Interviewer: The target is a nucleotidyltransferase domain-containing protein from Chromatiales.

Target sequence: MKANRCAPPDLAALAAAVRPLAGRYAWRLVVLFGSVARDGRGRDLDLAVLPRVEPDLLEQGRWWSDLDALVPGIALDLLVLGPATSPLTRFEVMREGRCLFEDTVGLFDREQDRAFFLYADTQWIRDRMRELGHGRGQD

Starting minibinder sequence: NKIDVEEFGKEFLEALLNGTEKEAIALIRRKIMALDPEISEKKYRRYMTIIGAKAAALYEKLIAENQ

Computed backbone of the complex, before any changes:
Amino acid sequence: MKANRCAPPDLAALAAAVRPLAGRYAWRLVVLFGSVARDGRGRDLDLAVLPRVEPDLLEQGRWWSDLDALVPGIALDLLVLGPATSPLTRFEVMREGRCLFEDTVGLFDREQDRAFFLYADTQWIRDRMRELGHGRGQD
Amino acid sequence: NKIDVEEFGKEFLEALLNGTEKEAIALIRRKIMALDPEISEKKYRRYMTIIGAKAAALYEKLIAENQ
């Protein structure tokens, strides 16, 4: 069982430990996000993975298990980035995130740009829904 | 209403072995929604990830026992 509040892991050590897993599983990008990335501490360690091939649930479970073993003492929350990831979630990952691994130089920067443009490009839909009184406001 | 990820992992694996992943996910989603109808996207994702991990561990154990 993992504690509700923990000291953050050494980010350089985590990035180094993630690298062999990224090679094994063909991850393109691994991003630390959420409160640990933003504030240096949190109840959960949030990791986002952009894979080369979208995993089934068993494969995603294996990824979680291997990553969880690297961070004893904090609850790991794994987000696999894919077509179903909402523009807001993708934007929040990329805006606040810290890159732990990228398989090519500049990939994280390009994914930040893409996430920003996708979120901005969908803002008119959120505004339209707010005008009609149907939607939740995006902030 | 407590979601038992070990039990749900077993159920997911059984459903996967007797059908498709889509059907197995749908089964588990229905059970989660019955127990927590207002579950957030983040909380749902966390449960499904851990359920997948439990299923994968069980599958690997069963494969090893048949060697």

All structures and binding effects here are computed predictions, not laboratory measurements.

Is changing the binder's glutamate 60 to aspartate a predicted upgrade for binding?

Designer: Yes, a large one, and Asp60 is carried forward. This residue, in the binder's third helix, forms a salt bridge with the target's Arg62 both before and after. The binder's Ala56 now also packs against Arg62, and its Lys42 against the target's Asp77. Aspartate carries the same charge on a shorter, less flexible side chain, which may let the helix sit closer.

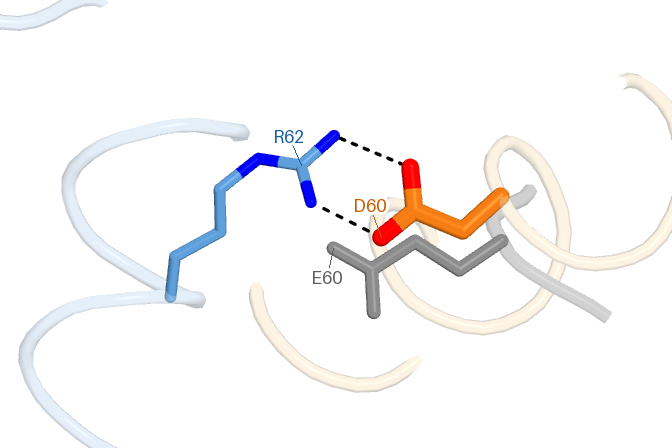
Glutamate 60 to aspartate beside the target's Arg62, with the old side chain gray, the new one orange and target residues blue. Dashes in these pictures mark polar contacts in a single prediction; some don't hold up in repeat predictions, and the text doesn't count them.

Interviewer: Determine whether predicted binding rises after threonine 49 to isoleucine.

Designer: Yes, it rises, and Ile49 joins the running best. Either residue rests on the target's Trp64 and Leu78 from the third helix. Isoleucine keeps threonine's branched shape but replaces the hydroxyl with hydrocarbon, which probably suits those nonpolar neighbors better.

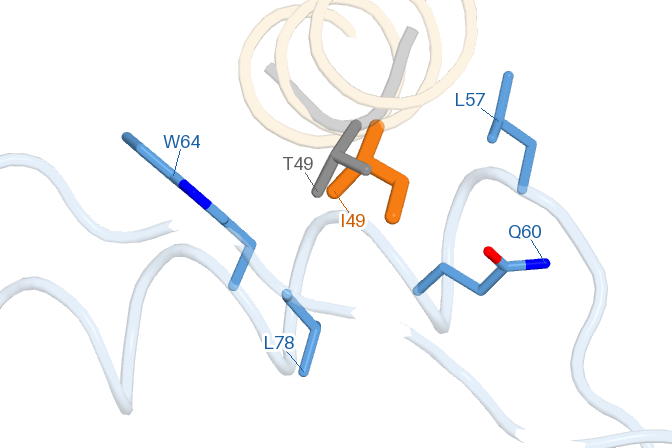
Threonine 49 to isoleucine, with the target's Leu57, Gln60, Trp64 and Leu78.

Interviewer: Rate methionine 48 to alanine, isoleucine 50 to valine and alanine 56 to asparagine together.

Designer: Very harmful to predicted binding, and the binder adopts a different pose. These third-helix residues originally touch the target's Leu57, Trp64 and Arg62, respectively. Now Ala48 meets the target's Phe117, Val50 has no steady partner, and Asn56 lies against its Ala120 and Asp121, hydrogen bonding to the backbone of Ala120 and Thr122. This candidate alone cannot separate the three effects.

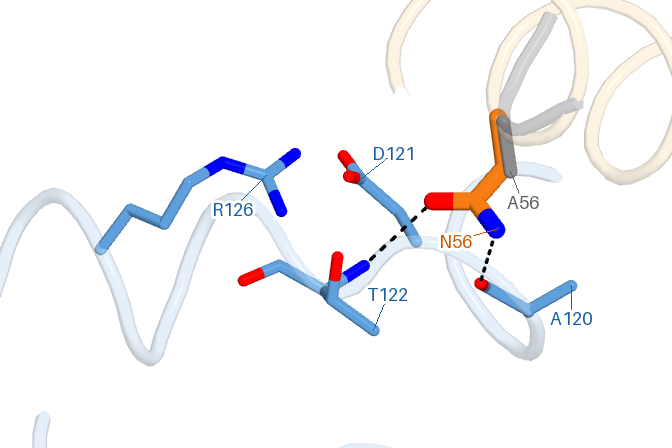
Alanine 56 to asparagine, with the old binder laid onto the new pose near the target's Ala120, Asp121, Thr122 and Arg126.

Interviewer: Is glycine 52 to leucine an upgrade over the running best?

Designer: No, it's a predicted downgrade. Gly52, in the third helix, only grazes the target's Leu57, Leu58 and Gly61. Leucine packs against Leu57, as do the binder's Glu21 and Ile25 now, but Glu21 loses its hydrogen bond to that residue's backbone. The added bulk seems to disturb a close fit.

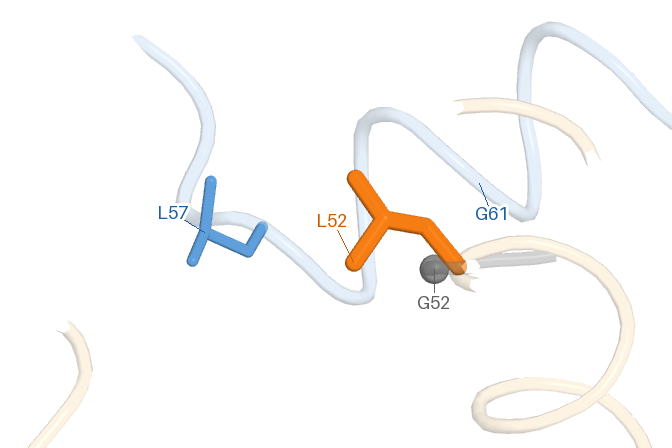
Glycine 52 to leucine, with the target's Leu57 and Gly61.

Interviewer: Determine whether binding rises after arginine 29 to lysine, glutamate 41 to alanine and isoleucine 49 to threonine.

Designer: No, it is predicted to fall sharply. Binder positions 29 and 41, in the second and third helices, have no lasting target contact either way. Thr49 still touches the target's Trp64 and Leu78. Restoring its hydroxyl plausibly undoes the earlier gain, but the other substitutions may contribute too.

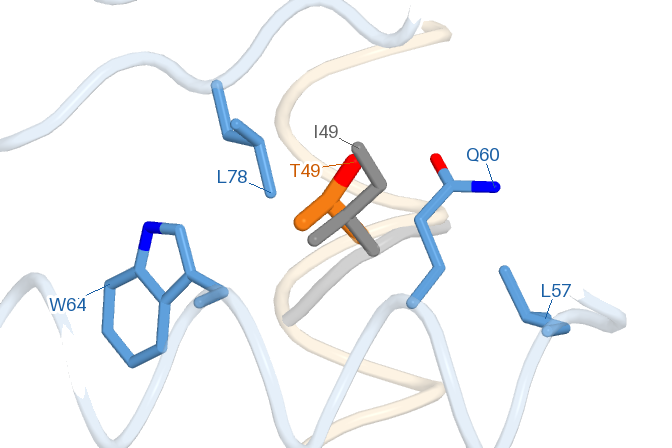
Isoleucine 49 to threonine, with the target's Leu57, Gln60, Trp64 and Leu78.

Interviewer: Rate leucine 62 to valine as a modification to the binder.

Designer: Neutral for predicted binding, most likely, so the running best stands. Neither side chain engages the target from this spot late in the third helix.

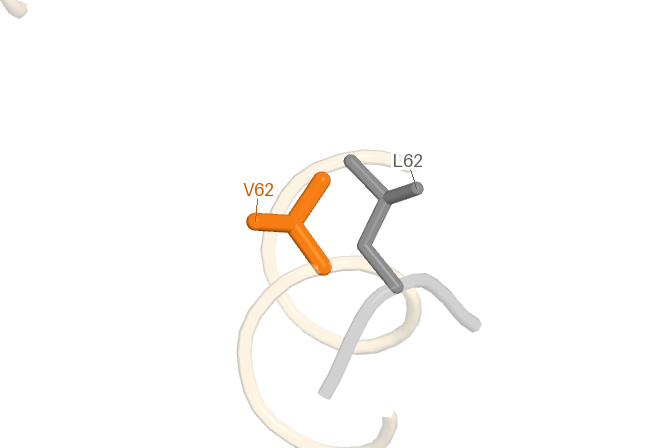
Leucine 62 to valine, with no target residue close enough to draw.

Interviewer: Are phenylalanine 12 to tyrosine, leucine 16 to methionine and arginine 46 to leucine together an upgrade?

Designer: No, the prediction is a downgrade. In the first helix, Phe12 covers the target's Leu57 and Leu58, whereas the more polar tyrosine keeps only Leu57. Met16 retains leucine's contact with Leu58. In the third helix, Leu46 gives up arginine's salt bridge to the target's Asp44 and merely brushes Trp64 and Leu76, though the binder's Lys42 picks up Asp44. Lost packing or lost charge could each be responsible.

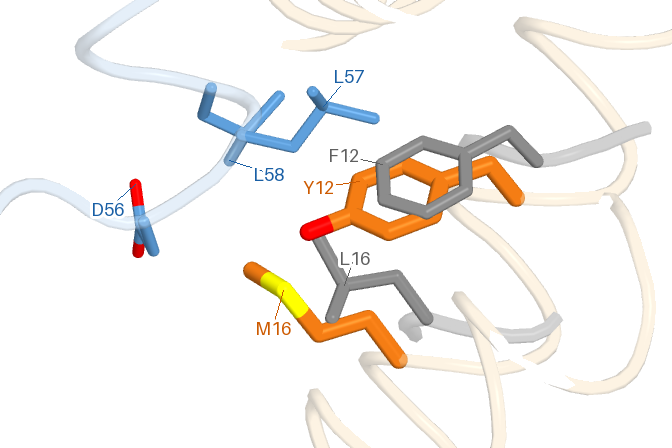
Phenylalanine 12 to tyrosine and leucine 16 to methionine, with the target's Asp56, Leu57 and Leu58.

Interviewer: Determine whether binding rises after glutamate 38 to aspartate.

Designer: No, it stays flat in the prediction, and Glu38 remains. This is the same shortening as at position 60, but here it occurs in a binder loop with no steady target partner.

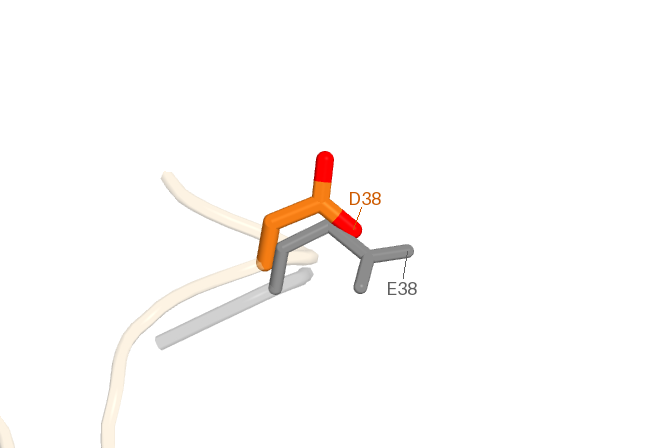
Glutamate 38 to aspartate, with no target residue within drawing range.

Interviewer: Rate asparagine 1 to serine.

Designer: Most likely neutral for predicted binding, so the running best is unchanged. One small polar residue replaces another at the binder's N-terminus, and neither holds on to the target.

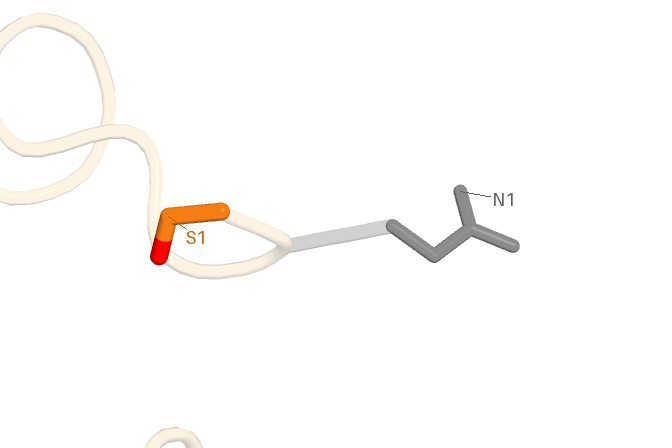
Asparagine 1 to serine, with the old binder laid onto the new pose and no target residue near enough to show.

Interviewer: Is methionine 33 to leucine an upgrade over the running best?

Designer: No, it's a predicted sideways move, and Met33 stays. Both residues are nonpolar and comfortable in a helix, and neither makes a stable target contact from this second-helix position.

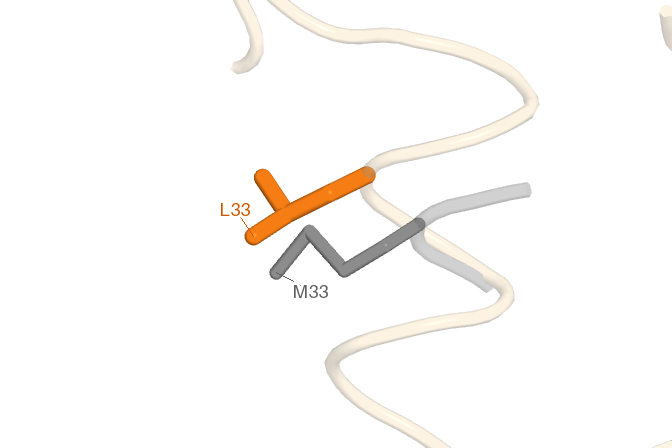
Methionine 33 to leucine, with no target residue close enough to draw.

Interviewer: Determine whether binding rises after methionine 48 to tyrosine.

Designer: No, predicted binding falls. Both side chains lean on the target's Leu57. With tyrosine, the binder's Ile49 gains contact with the target's Gln60, but its Arg45 loses a salt bridge to Asp77. A rigid ring may fit less easily than flexible methionine and nudge the third helix.

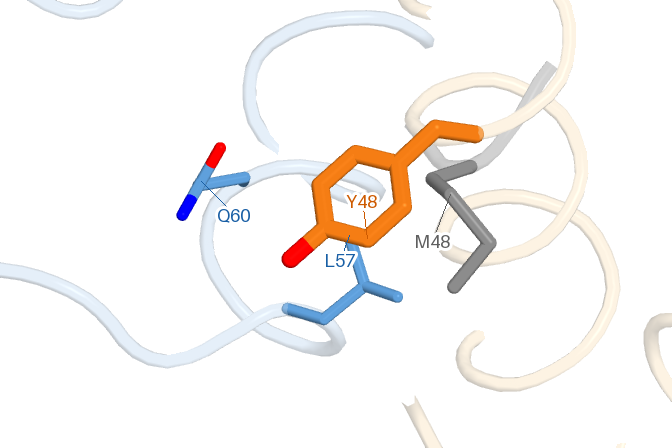
Methionine 48 to tyrosine, with the target's Leu57 and Gln60.

Interviewer: Rate arginine 46 to leucine, isoleucine 50 to tyrosine and aspartate 60 to glutamate together.

Designer: Severely harmful, by prediction. In the running best, Arg46 pairs with the target's Asp44, Ile50 rests on its Trp64, and Asp60 pairs with its Arg62. This candidate has no reliable placement, so its new contacts can't be described. It removes a charge, adds bulk and reverses an earlier gain, any of which might matter.

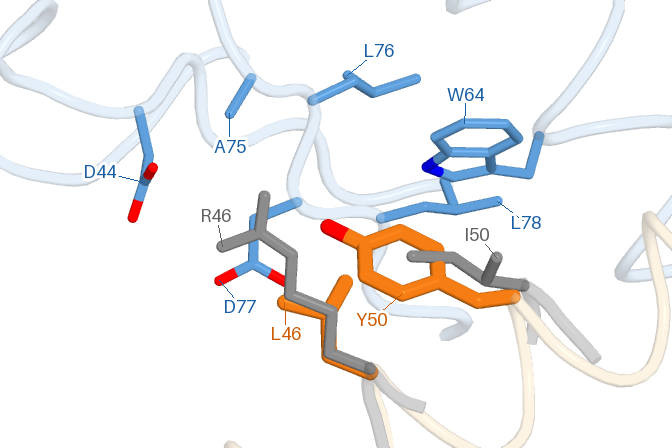
Arginine 46 to leucine and isoleucine 50 to tyrosine, with the target's Asp44, Trp64, Ala75, Leu76, Asp77 and Leu78.

Interviewer: Is glutamate 21 to isoleucine an upgrade?

Designer: No, it's a major predicted downgrade, with no trustworthy pose. Glu21, in the second helix, lies against the target's Asp56, which looks unfavorable because both are negative. However, it also hydrogen bonds to the backbone of the target's Leu57. Isoleucine's side chain cannot do that, so the bond probably outweighs the repulsion.

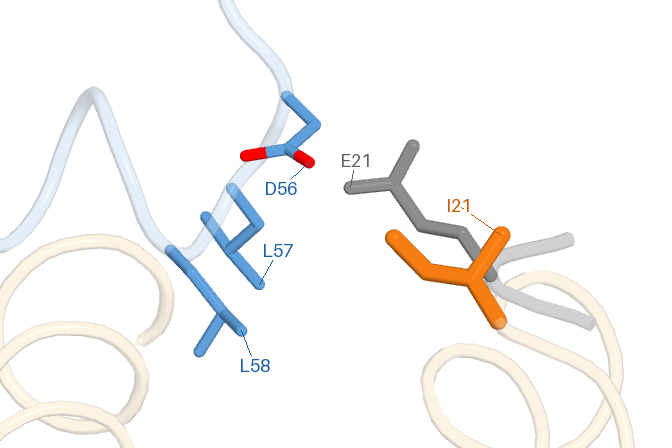
Glutamate 21 to isoleucine, with the target's Asp56, Leu57 and Leu58.

Interviewer: Determine whether binding rises after alanine 55 to aspartate.

Designer: No, it is expected to fall. Ala55, in the third helix, just skims the target's Leu58. Aspartate presses against it, and the binder's Ile49 gains the target's Gln60. More contact need not help: a charge beside leucine may lose access to water without finding a partner, and aspartate also favors helices less than alanine does.

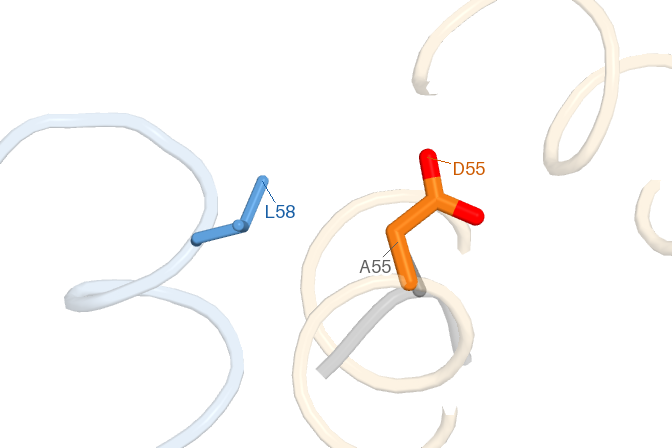
Alanine 55 to aspartate beside the target's Leu58.

Interviewer: Rate arginine 45 to lysine.

Designer: Harmful to predicted binding, most likely. From the third helix, Arg45 forms a salt bridge with Asp77 and packs against Leu79, both on a target strand. Lysine maintains neither. The binder's Lys42 also loses its bridge to Asp77, although Arg46 now touches that residue. Arginine's reach and broad, flat tip appear to matter beyond its charge.

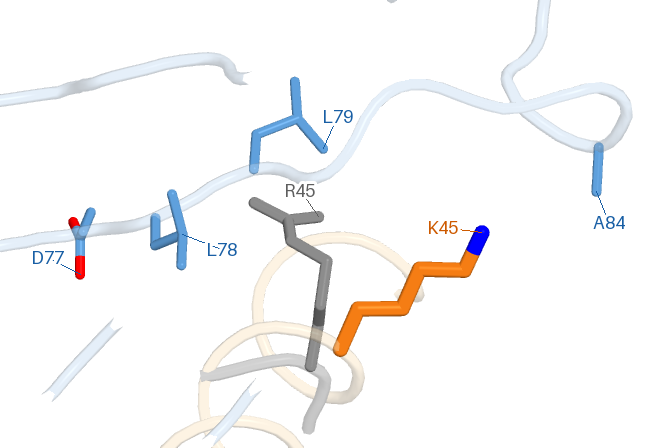
Arginine 45 to lysine, with the target's Asp77, Leu78, Leu79 and Ala84.

Interviewer: Is alanine 56 to asparagine, on its own, an upgrade?

Designer: No, it's a steep predicted downgrade, and the binder finds no dependable pose. Ala56 nestles against the target's Arg62, where a larger, polar side chain may not fit. This substitution could therefore account for the earlier loss when it accompanied changes at 48 and 50, though that doesn't show those were harmless.

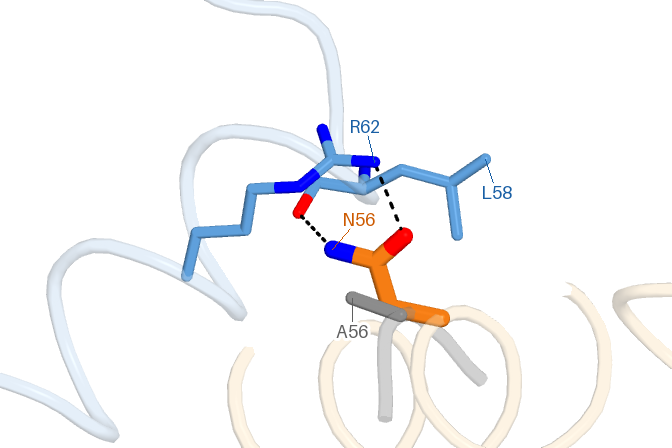
Alanine 56 to asparagine, with the target's Leu58 and Arg62.

Interviewer: Determine whether binding rises after asparagine 1 to serine, tyrosine 47 to threonine and alanine 57 to proline.

Designer: Yes, predicted binding rises greatly, and all three enter the running best. None of these positions holds a steady target contact before or after. Elsewhere, the binder's Ile49 gains the target's Gln60, and its Tyr59 gains Leu58. Ser1 alone was neutral, which points toward the two third-helix substitutions without distinguishing them. Proline can bend a helix and might reposition Tyr59, but the contacts don't establish the cause.

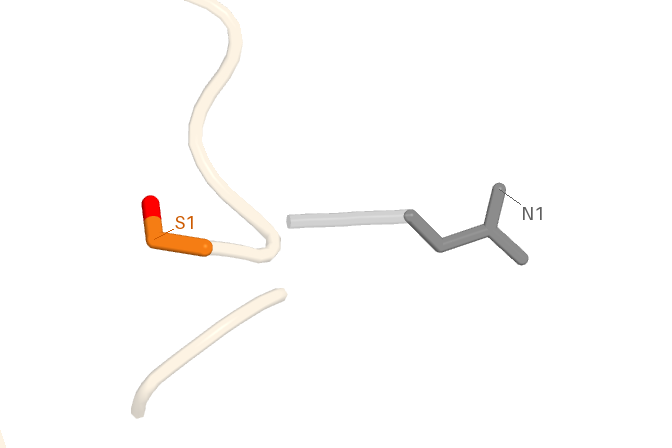
Asparagine 1 to serine, with the old binder overlaid on the new pose and no target residue close enough to draw.

Interviewer: Rate arginine 46 to tyrosine, isoleucine 50 to threonine and alanine 53 to valine together.

Designer: Strongly harmful, according to the prediction. Tyr46 trades arginine's salt bridge with the target's Asp44 and contact with Asp77 for packing on Trp64. Thr50 loses isoleucine's hold on Trp64, while Val53 keeps alanine's contacts with the target's Gly61 and Trp64. New contacts from the binder's Ile25 and Ala56 to the target's Leu57 and Leu58, respectively, evidently don't compensate. No single substitution can be blamed.

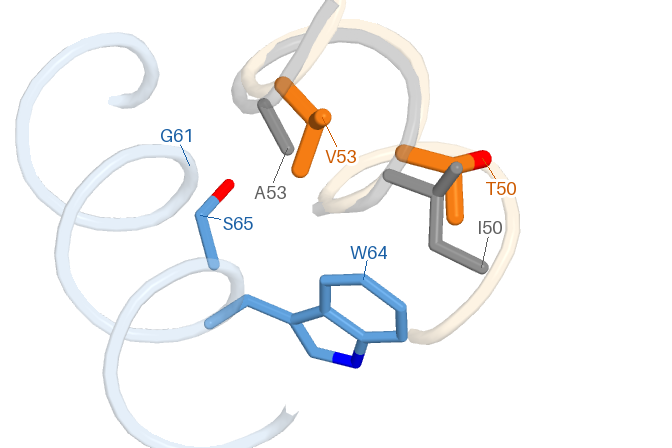
Alanine 53 to valine and isoleucine 50 to threonine, with the target's Gly61, Trp64 and Ser65.

Interviewer: Which design comes out best overall?

Designer: The one carrying Ser1, Thr47, Ile49, Pro57 and Asp60. It is predicted to bind far better than the start, with a confidently modelled interface.

Final sequence: SKIDVEEFGKEFLEALLNGTEKEAIALIRRKIMALDPEISEKKYRRTMIIIGAKAAPLYDKLIAENQ

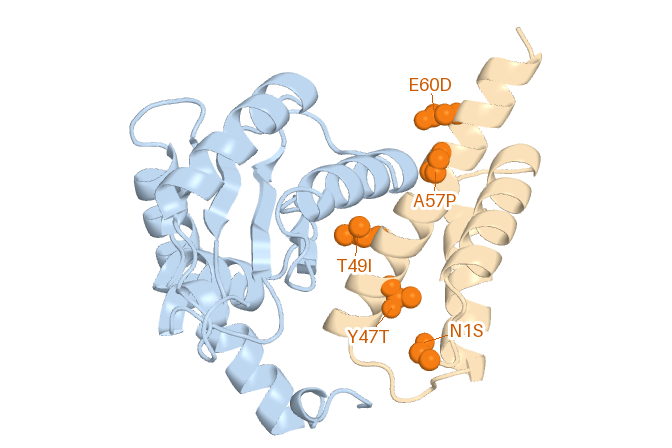
The final complex, with the target pale blue, the binder pale orange and side chains that differ from the start as orange spheres.

Interviewer: What does this target want from a binder?

Designer: The predictions favor nonpolar cover for its helical face. The binder's Phe12, Leu16, Met48 and Tyr59 gather around the target's Leu57 and Leu58, while Ile49, Ile50 and Ala53 meet its Trp64. At binder position 49, isoleucine is preferred to threonine.

Around that patch, they favor specific polar partners: a short acid at binder position 60 for the target's Arg62, Glu21 for the backbone of its Leu57, and Lys42 and Arg46 for its acidic Asp44, Asp46 and Asp77. Arginine is preferred to lysine at binder position 45, beside the target's Leu79. The case for Phe12, Leu16, Arg46, Ile50 and Ala53 is less certain because they changed only in groups, as did the Thr47 and Pro57 that accompanied a large gain.

They disfavor bulk at binder positions 52 and 56, a negative charge at 55, tyrosine at 48 and the loss of Glu21's hydrogen bond. Conservative single substitutions away from the interface make little predicted difference.